The starting design is a 68-residue minibinder that lays two helices against a Pseudomonas VapC family toxin, from a type II toxin-antitoxin system.

Target: MHLLLDTHVVIWALTDDPRLRPHVRDMLLNPENERYYSAAVLWEIAIKTPQRMGLKVSVETLARALRDAGYHEVPISAAHALGIARLPAIHSDPFDRIQYCQAIEMGALLLTADATLLRYGFPCTDARRDPPPGTTGR

Starting design: MTEREERRRERREILREAYEYRDRVAALEGESDDPEERKALRKRRENAQRDINYYERLDAAAEAADAQ

Modelled complex:
């Protein structure tokens, strides 16, 4: 399968964050699957600064780490940008909208924890683990 | 719930959504009179079917292991 990770899921995958749902972790480790990230991930981190995204490294260091880990970058094409015009008027971040269009074009499963992206439905897939049993709403 | 049970639930949730998506895309494909739109919808349906086949293999392998 092709797995396209959004910005937060990329960070969680590289840090082995326990918020990754078990099935998603298994998919990322399965050598049959190809792991991708959009150029929009690097763009978002550069704009919002690494520290606000929970990173202790530069965006250049992150991009190198992703390549070394076997992740593939997906460039943004004109076809991706034009595809945004056909999306339903869901109030989504432009980084989310372009990644959705990329996932559709390449036939990828879009791994995200963003509630707005998840409203598009499949192939957007919730990457976030459910809260542990017995957790109250504190 | 065990982590194995969580994985099974999660796979089956995704698989259910993939079936629904494939069927919606197939219906749109059958209704379209535009050759370029049909081509794009066919690709989306075929991609969804590939993902369905992957999840079906995983689920069958996991169920076979659990039957041990």
């Amino acid at each position: 399968m092709h797995l396209l990770l959004d910005t937060h899921v990329v960070i969680w995958a590289l840090t082995d964050d326990p918020r990754l749902r078990p099935h998603v972790r298994d998919m990322l480790l399965n050598p049959e699957n190809e792991r991708y990230y959009s150029a929009a991930v690097l763009w978002e981190i550069a704009i919002k600064t690494p520290q606000r995204m929970g990173l202790k490294v530069s965006v250049e260091t992150l991009a190198r780490a992703l390549r070394d880990a076997g992740y593939h970058e997906v460039p943004i094409s004109a076809a991706h940008a034009l595809g945004i015009a056909r999306l339903p008027a869901i109030h989504s971040d432009p980084f989310d909208r372009i990644q959705y269009c990329q996932a559709i074009e390449m036939g990828a499963l879009l791994l995200t924890a963003d509630a707005t992206l998840l409203r598009y439905g499949f192939p957007c897939t919730d990457a976030r683990r459910d809260p542990p049993p017995g957790t109250t709403g504190r | 719930m065990t982590e194995r049970e969580e994985r099974r639930r999660e796979r089956r949730e995704i698989l259910r959504e993939a079936y629904e998506y494939r069927d919606r895309v197939a219906a749109l494909e059958g209704e379209s009179d535009d050759p370029e739109e049909r081509k794009a919808l066919r690709k989306r349906r075929e991609n969804a079917q590939r993902d369905i086949n992957y999840y079906e293999r995983l689920d069958a392998a996991a169920e076979a292991a659990d039957a041990q």

The binder's first helix opens with charged residues that pair with the target's R21, D26, R129 and D130, then runs past the target's F122. The second helix crosses the target's I104 and G107 and reaches M1, N30, E32 and N33. All structures and binding outcomes here are computed predictions, not measurements. Each mutant is made from the baseline, the best design up to that point, and compared with it.

We begin with R44M, on the second helix, where the arginine lies against the target's I104. Predicted binding suffers badly, and the model can no longer place the binder reliably. Methionine looks like a natural partner for isoleucine, so the arginine's reach or charge may matter in a way that this contact does not reveal.

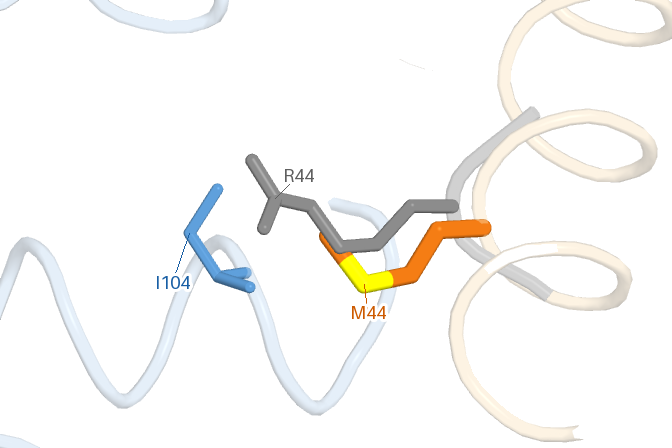
R44M beside the target's I104, overlaid on the baseline pose, with the old side chain gray, the new one orange and target residues blue. These views use one predicted model apiece and draw its polar contacts as dashes; the text counts only contacts that most of the models share.

Y54F alters a second-helix tyrosine that rests on the target's M1 and N33 and hydrogen-bonds to N30 and N33. This mutant is predicted to bind much less strongly than the baseline, with no dependable docking. Only the hydroxyl has been removed, which suggests that the hydrogen bonds help fix this end of the helix.

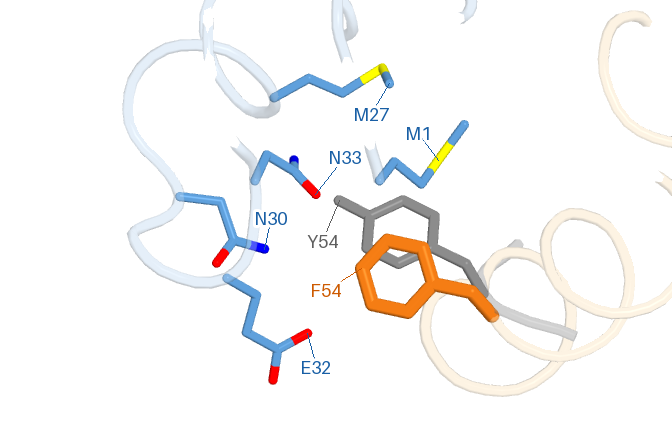
Y54F overlaid on the baseline pose, near the target's M1, N30 and N33.

A18S+Y54W+Y55Q touches both helices. A18 sits against the target's F122, Y54 bonds to the target's asparagines, and Y55 lies across the target's M1, H23 and M27. Modelled engagement wanes sharply, leaving the binder's position uncertain. Losing the Y54 hydroxyl again could be enough, but the three changes cannot be separated.

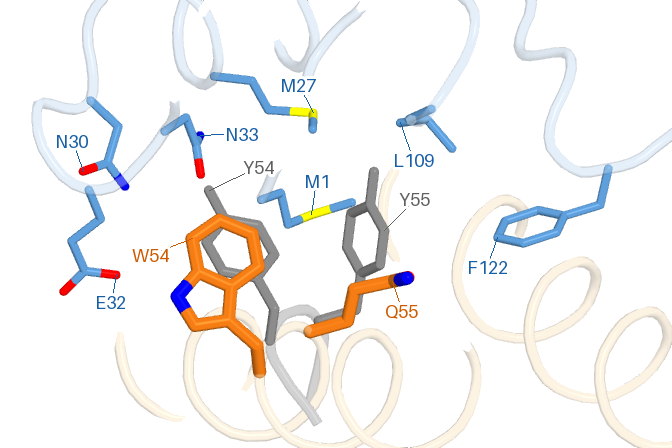
Y54W and Y55Q overlaid on the baseline pose, among the target's M1, M27, N30 and N33.

R44Q returns to the arginine beside the target's I104, this time with a neutral polar side chain. What follows is a large predicted impairment, and no convincing complex emerges. Methionine and glutamine differ in polarity, but both are shorter than arginine and uncharged, so length or charge is probably what the position needs.

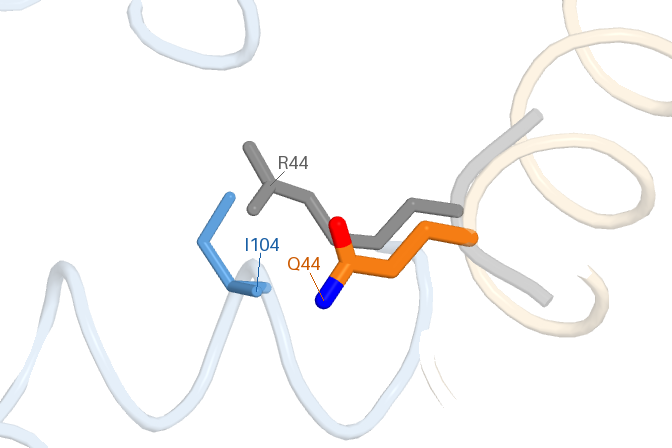
R44Q next to the target's I104.

Y21L replaces the first-helix ring that leans on the target's F122 and P123. With leucine, the binder appears in the model to bind far less tightly and finds no settled position. A flat aromatic face may suit that phenylalanine and proline better than a branched side chain, though the tyrosine's hydroxyl is lost too.

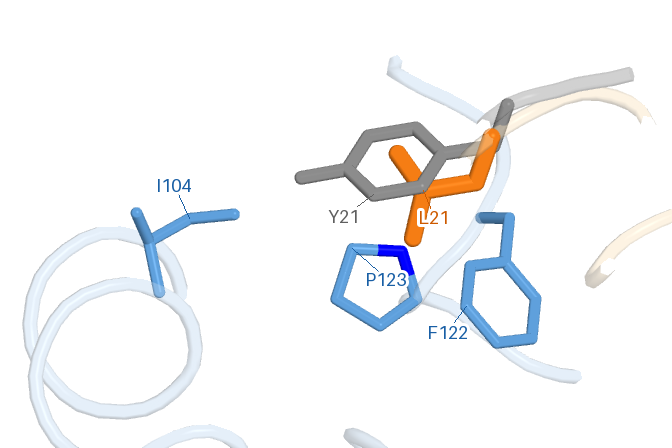
Y21L overlaid on the baseline pose, by the target's I104, F122 and P123.

E3K+R7Q+E17F runs along the first helix. E3 and R7 both touch the target's P22 and form salt bridges with its R129 and D26, respectively, while E17 meets its F122. Here computed binding suffers heavily, and the pose cannot be trusted. Reversing one paired charge and neutralizing another is a plausible cause, although the new phenylalanine may contribute.

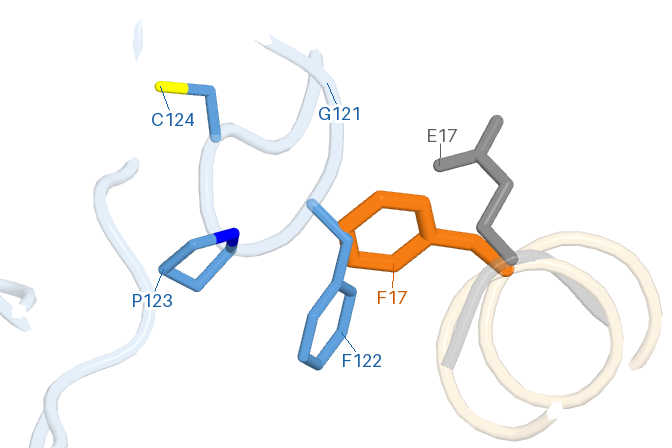
E17F overlaid on the baseline pose, near the target's G121, F122, P123 and C124.

Y55V shrinks the second-helix tyrosine that covers the target's M1, H23 and M27. The prediction is that it binds about as strongly as the baseline, which stays in place. Valine only grazes M1, but the binder's Y54 picks up the target's M27, perhaps compensating. Farther off, the binder's E10 loses its salt bridge to the target's R21. A ring at position 55 seems dispensable.

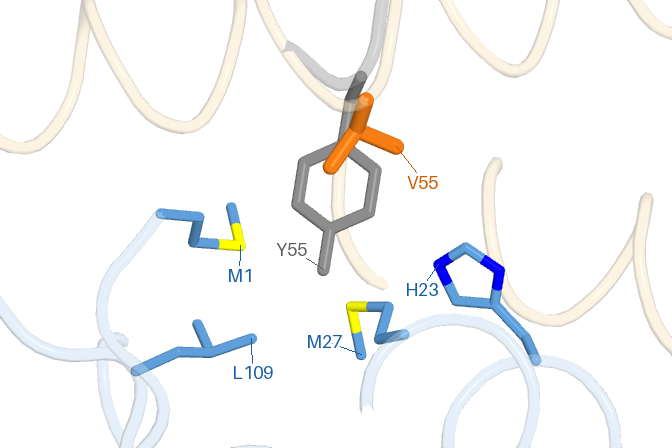
Y55V among the target's M1, H23, M27 and L109.

Y55W puts a larger ring against the same target residues, M1, H23 and M27. Predicted engagement falls steeply, with no reliable placement. Since valine is tolerated, the simplest reading is that this site can be underfilled but has little room for an indole.

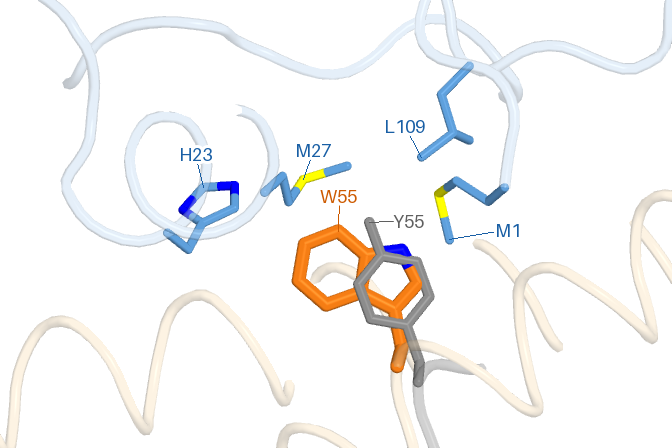
Y55W with the target's M1, H23, M27 and L109.

Near the start of the first helix, E6W replaces a glutamate that forms a salt bridge with the target's R129. The computed result is a severe impairment and an ill-defined complex. Tryptophan can stack on arginine, but here it probably cannot make up for the lost charge pair, and its bulk may get in the way.

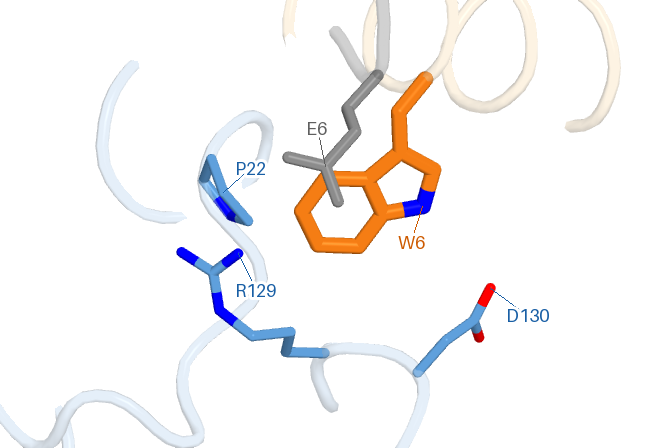
E6W near the target's P22, R129 and D130.

One turn along comes E10H. The glutamate lies against the target's R21 and H23, pairing with the arginine and hydrogen-bonding to the histidine's backbone. With this change, the binder is expected to bind much less tightly, and its docking becomes doubtful. A mostly neutral ring is presumably a poor substitute for a carboxylate in both charge and shape.

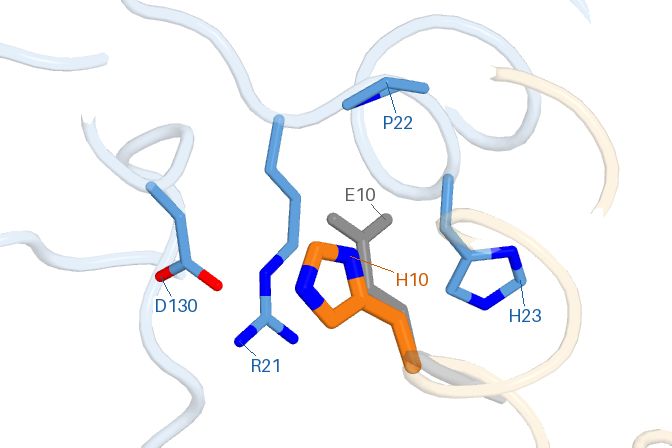
E10H overlaid on the baseline pose, beside the target's R21, P22 and H23.

E10D shortens that same glutamate, the partner of the target's R21 and H23, by one methylene. Predicted binding improves greatly, and this becomes the baseline. Aspartate keeps the R21 salt bridge and now hydrogen-bonds to H23 itself, where glutamate used the backbone. The binder's R7 also comes into contact with H23. The shorter acid may let the helix sit more snugly while preserving the charge that histidine gave up.

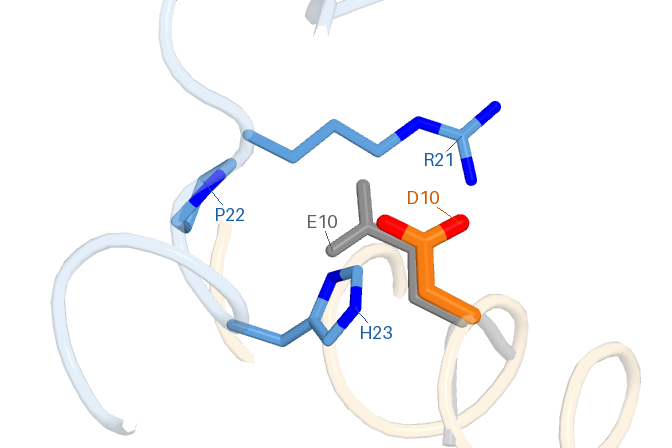
E10D facing the target's R21, P22 and H23.

On this E10D background, A48L enlarges a second-helix alanine that just brushes the target's F122. The mutant is predicted to bind far less strongly than the baseline. Leucine does reach F122 properly, but the binder's D51 loses contact with that ring, and its K43 loses a hydrogen bond to the backbone of the target's E105. The extra bulk seems to prop the helix away, gaining a local contact at its neighbors' expense.

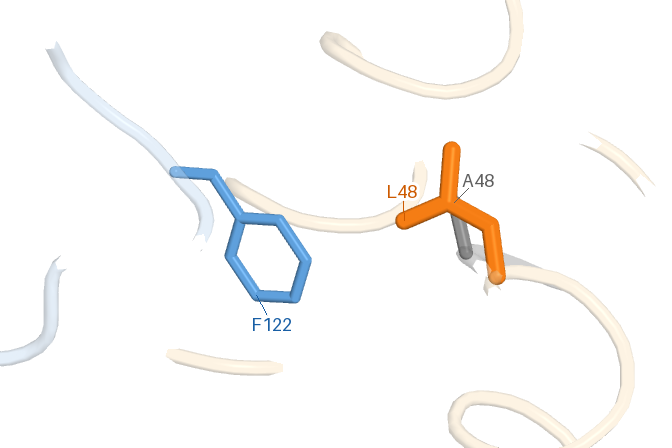
A48L against the target's F122.

Y54L revisits the tyrosine that now touches the target's M1, E32 and N33 and still hydrogen-bonds to N30 and N33. Engagement drops off sharply in the prediction, and the binder has no well-defined seat. Like phenylalanine, leucine offers a nonpolar surface but nothing for the asparagines to bond with, which strengthens the case for the hydroxyl.

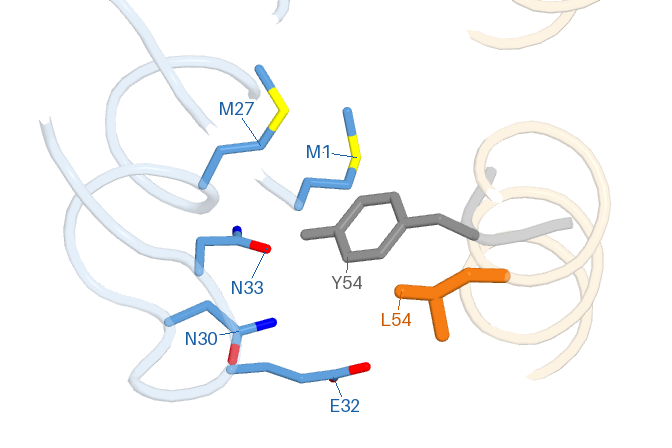
Y54L overlaid on the baseline pose, near the target's M1, N30, E32 and N33.

K43R swaps the second-helix lysine that hydrogen-bonds to the backbone of the target's E105. There is essentially no net effect on modelled binding, so lysine stays. Arginine makes only glancing contact with E105, suggesting that this hydrogen bond contributes little, at least while the positive charge remains.

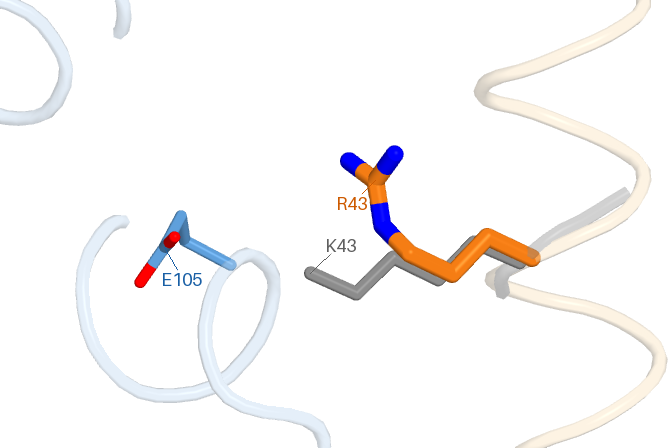
K43R beside the target's E105.

K43E+Y55R+R57Q alters three charges on the second helix. K43 bonds to the target's E105 backbone, Y55 now rests on the target's M1, M27 and L109, and R57 pairs with the target's E32. The binder appears, by computation, to bind far less tightly, without a credible pose. An acid near E105, a charge among nonpolar residues and a lost salt bridge could each be responsible.

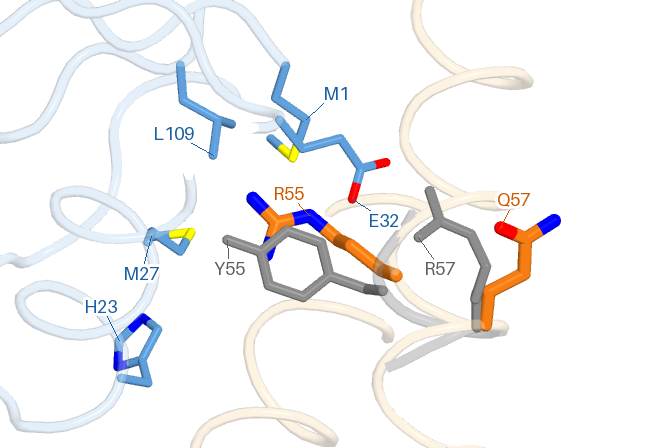
Y55R and R57Q overlaid on the baseline pose, near the target's M1, M27, E32 and L109.

Next is R7K+E17Q+N47F. R7 touches the target's P22 and H23 and pairs with its D26, E17 by now only skims the target's F122, and N47 lies on the target's G107. Predicted binding improves, and all three changes enter the baseline. K7 keeps the arginine's contacts and salt bridge, despite coming near the like charge of the target's R25. Q17 lightly touches the target's F122 and C124, F47 covers its M106 and G107, and the binder's Y55 gains a hydrogen bond to the target's H23. Glycine leaves backbone exposed for a ring to lie on, so F47 is an appealing explanation, but its share is not isolated.

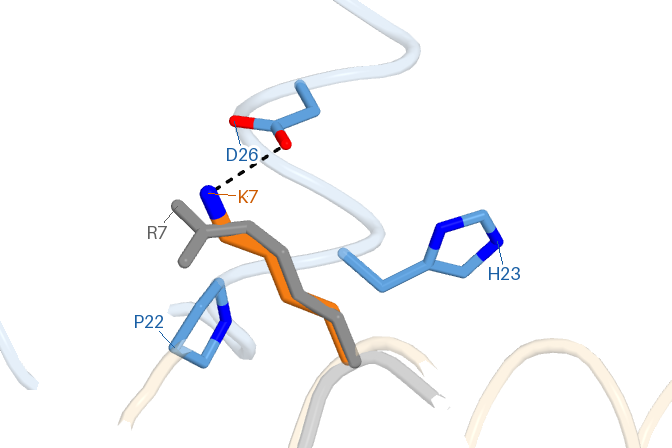
R7K with the target's P22, H23 and D26.

Y21F removes the hydroxyl from the first-helix tyrosine resting on the target's F122 and P123. This mutant is expected to bind less strongly than the baseline. The ring holds on to F122 but trades P123 for the target's I104. The penalty is milder than leucine's on the earlier background, consistent with the ring doing much of the work. The contacts do not show why the hydroxyl helps.

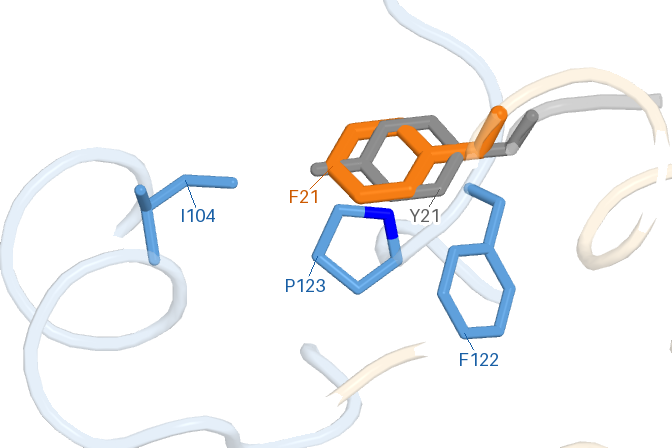
Y21F among the target's I104, F122 and P123.

D51V replaces a second-helix aspartate lying against the target's M1 and F122. Computed engagement intensifies, and the change is kept. Valine retains both contacts and adds the target's L109. The binder's F47 shifts from the target's M106 onto A108 and L109, and Q17 settles against F122. Meanwhile the binder's Y21 leaves the target's P123, and R50 loses its hydrogen bond to the target's G107 backbone. A carboxylate is costly to bury among nonpolar side chains, and a compact hydrophobe probably relieves that cost by enough to outweigh the losses.

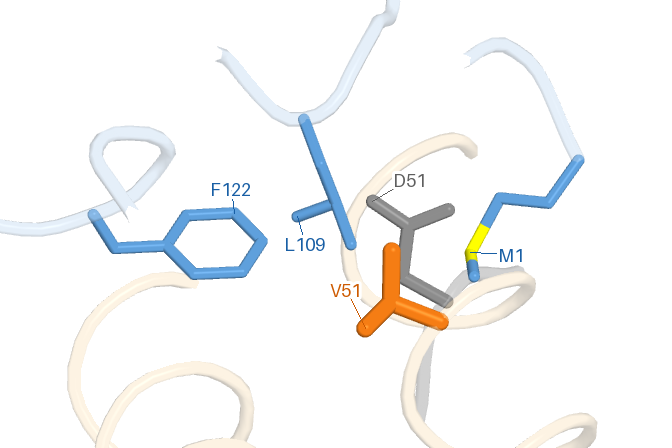
D51V against the target's M1, L109 and F122.

The best design is therefore R7K+E10D+E17Q+N47F+D51V, with a confidently modelled interface and predicted binding far better than at the start.

Final design: MTEREEKRRDRREILRQAYEYRDRVAALEGESDDPEERKALRKRREFAQRVINYYERLDAAAEAADAQ

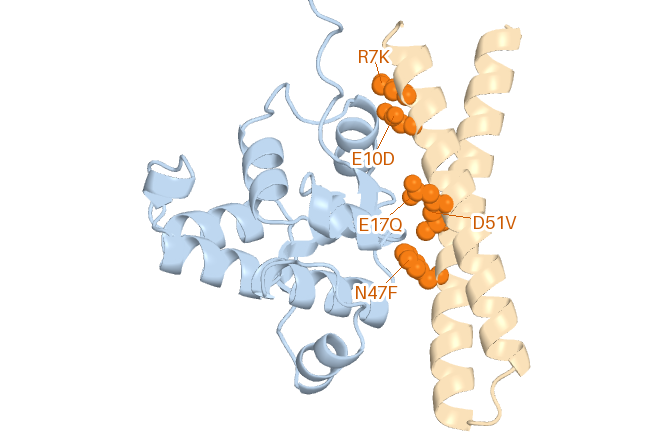
The final complex, with the target pale blue, the binder pale orange and the side chains that differ from the start as orange spheres.

For this target, the predictions favor a nonpolar center held between polar ends. The center is the target's F122, with M1 and L109. The binder covers it with an aromatic at 21, preferably tyrosine, a small residue at 48 and a compact hydrophobe in place of the acid at 51. F47 spreads over the same patch, though it was only tested alongside other changes. Nearby, position 44 favors arginine over methionine or glutamine.

At one end, the target's R21 and R129 favor acids at binder positions 10 and 6, with aspartate much preferred at 10. The binder's E3, K7 and R9 also pair with the target's R129, D26 and D130, but their individual worth is untested. At the other end, the predictions favor tyrosine at 54, apparently for its hydrogen bonds to the target's N30 and N33. There is some latitude at 43, which accepts arginine, and at 55, which accepts valine. The changes to avoid are those that remove the Y54 hydroxyl or the ring at 21, put rings in place of the acids at 6 and 10, or add bulk at 48 or 55.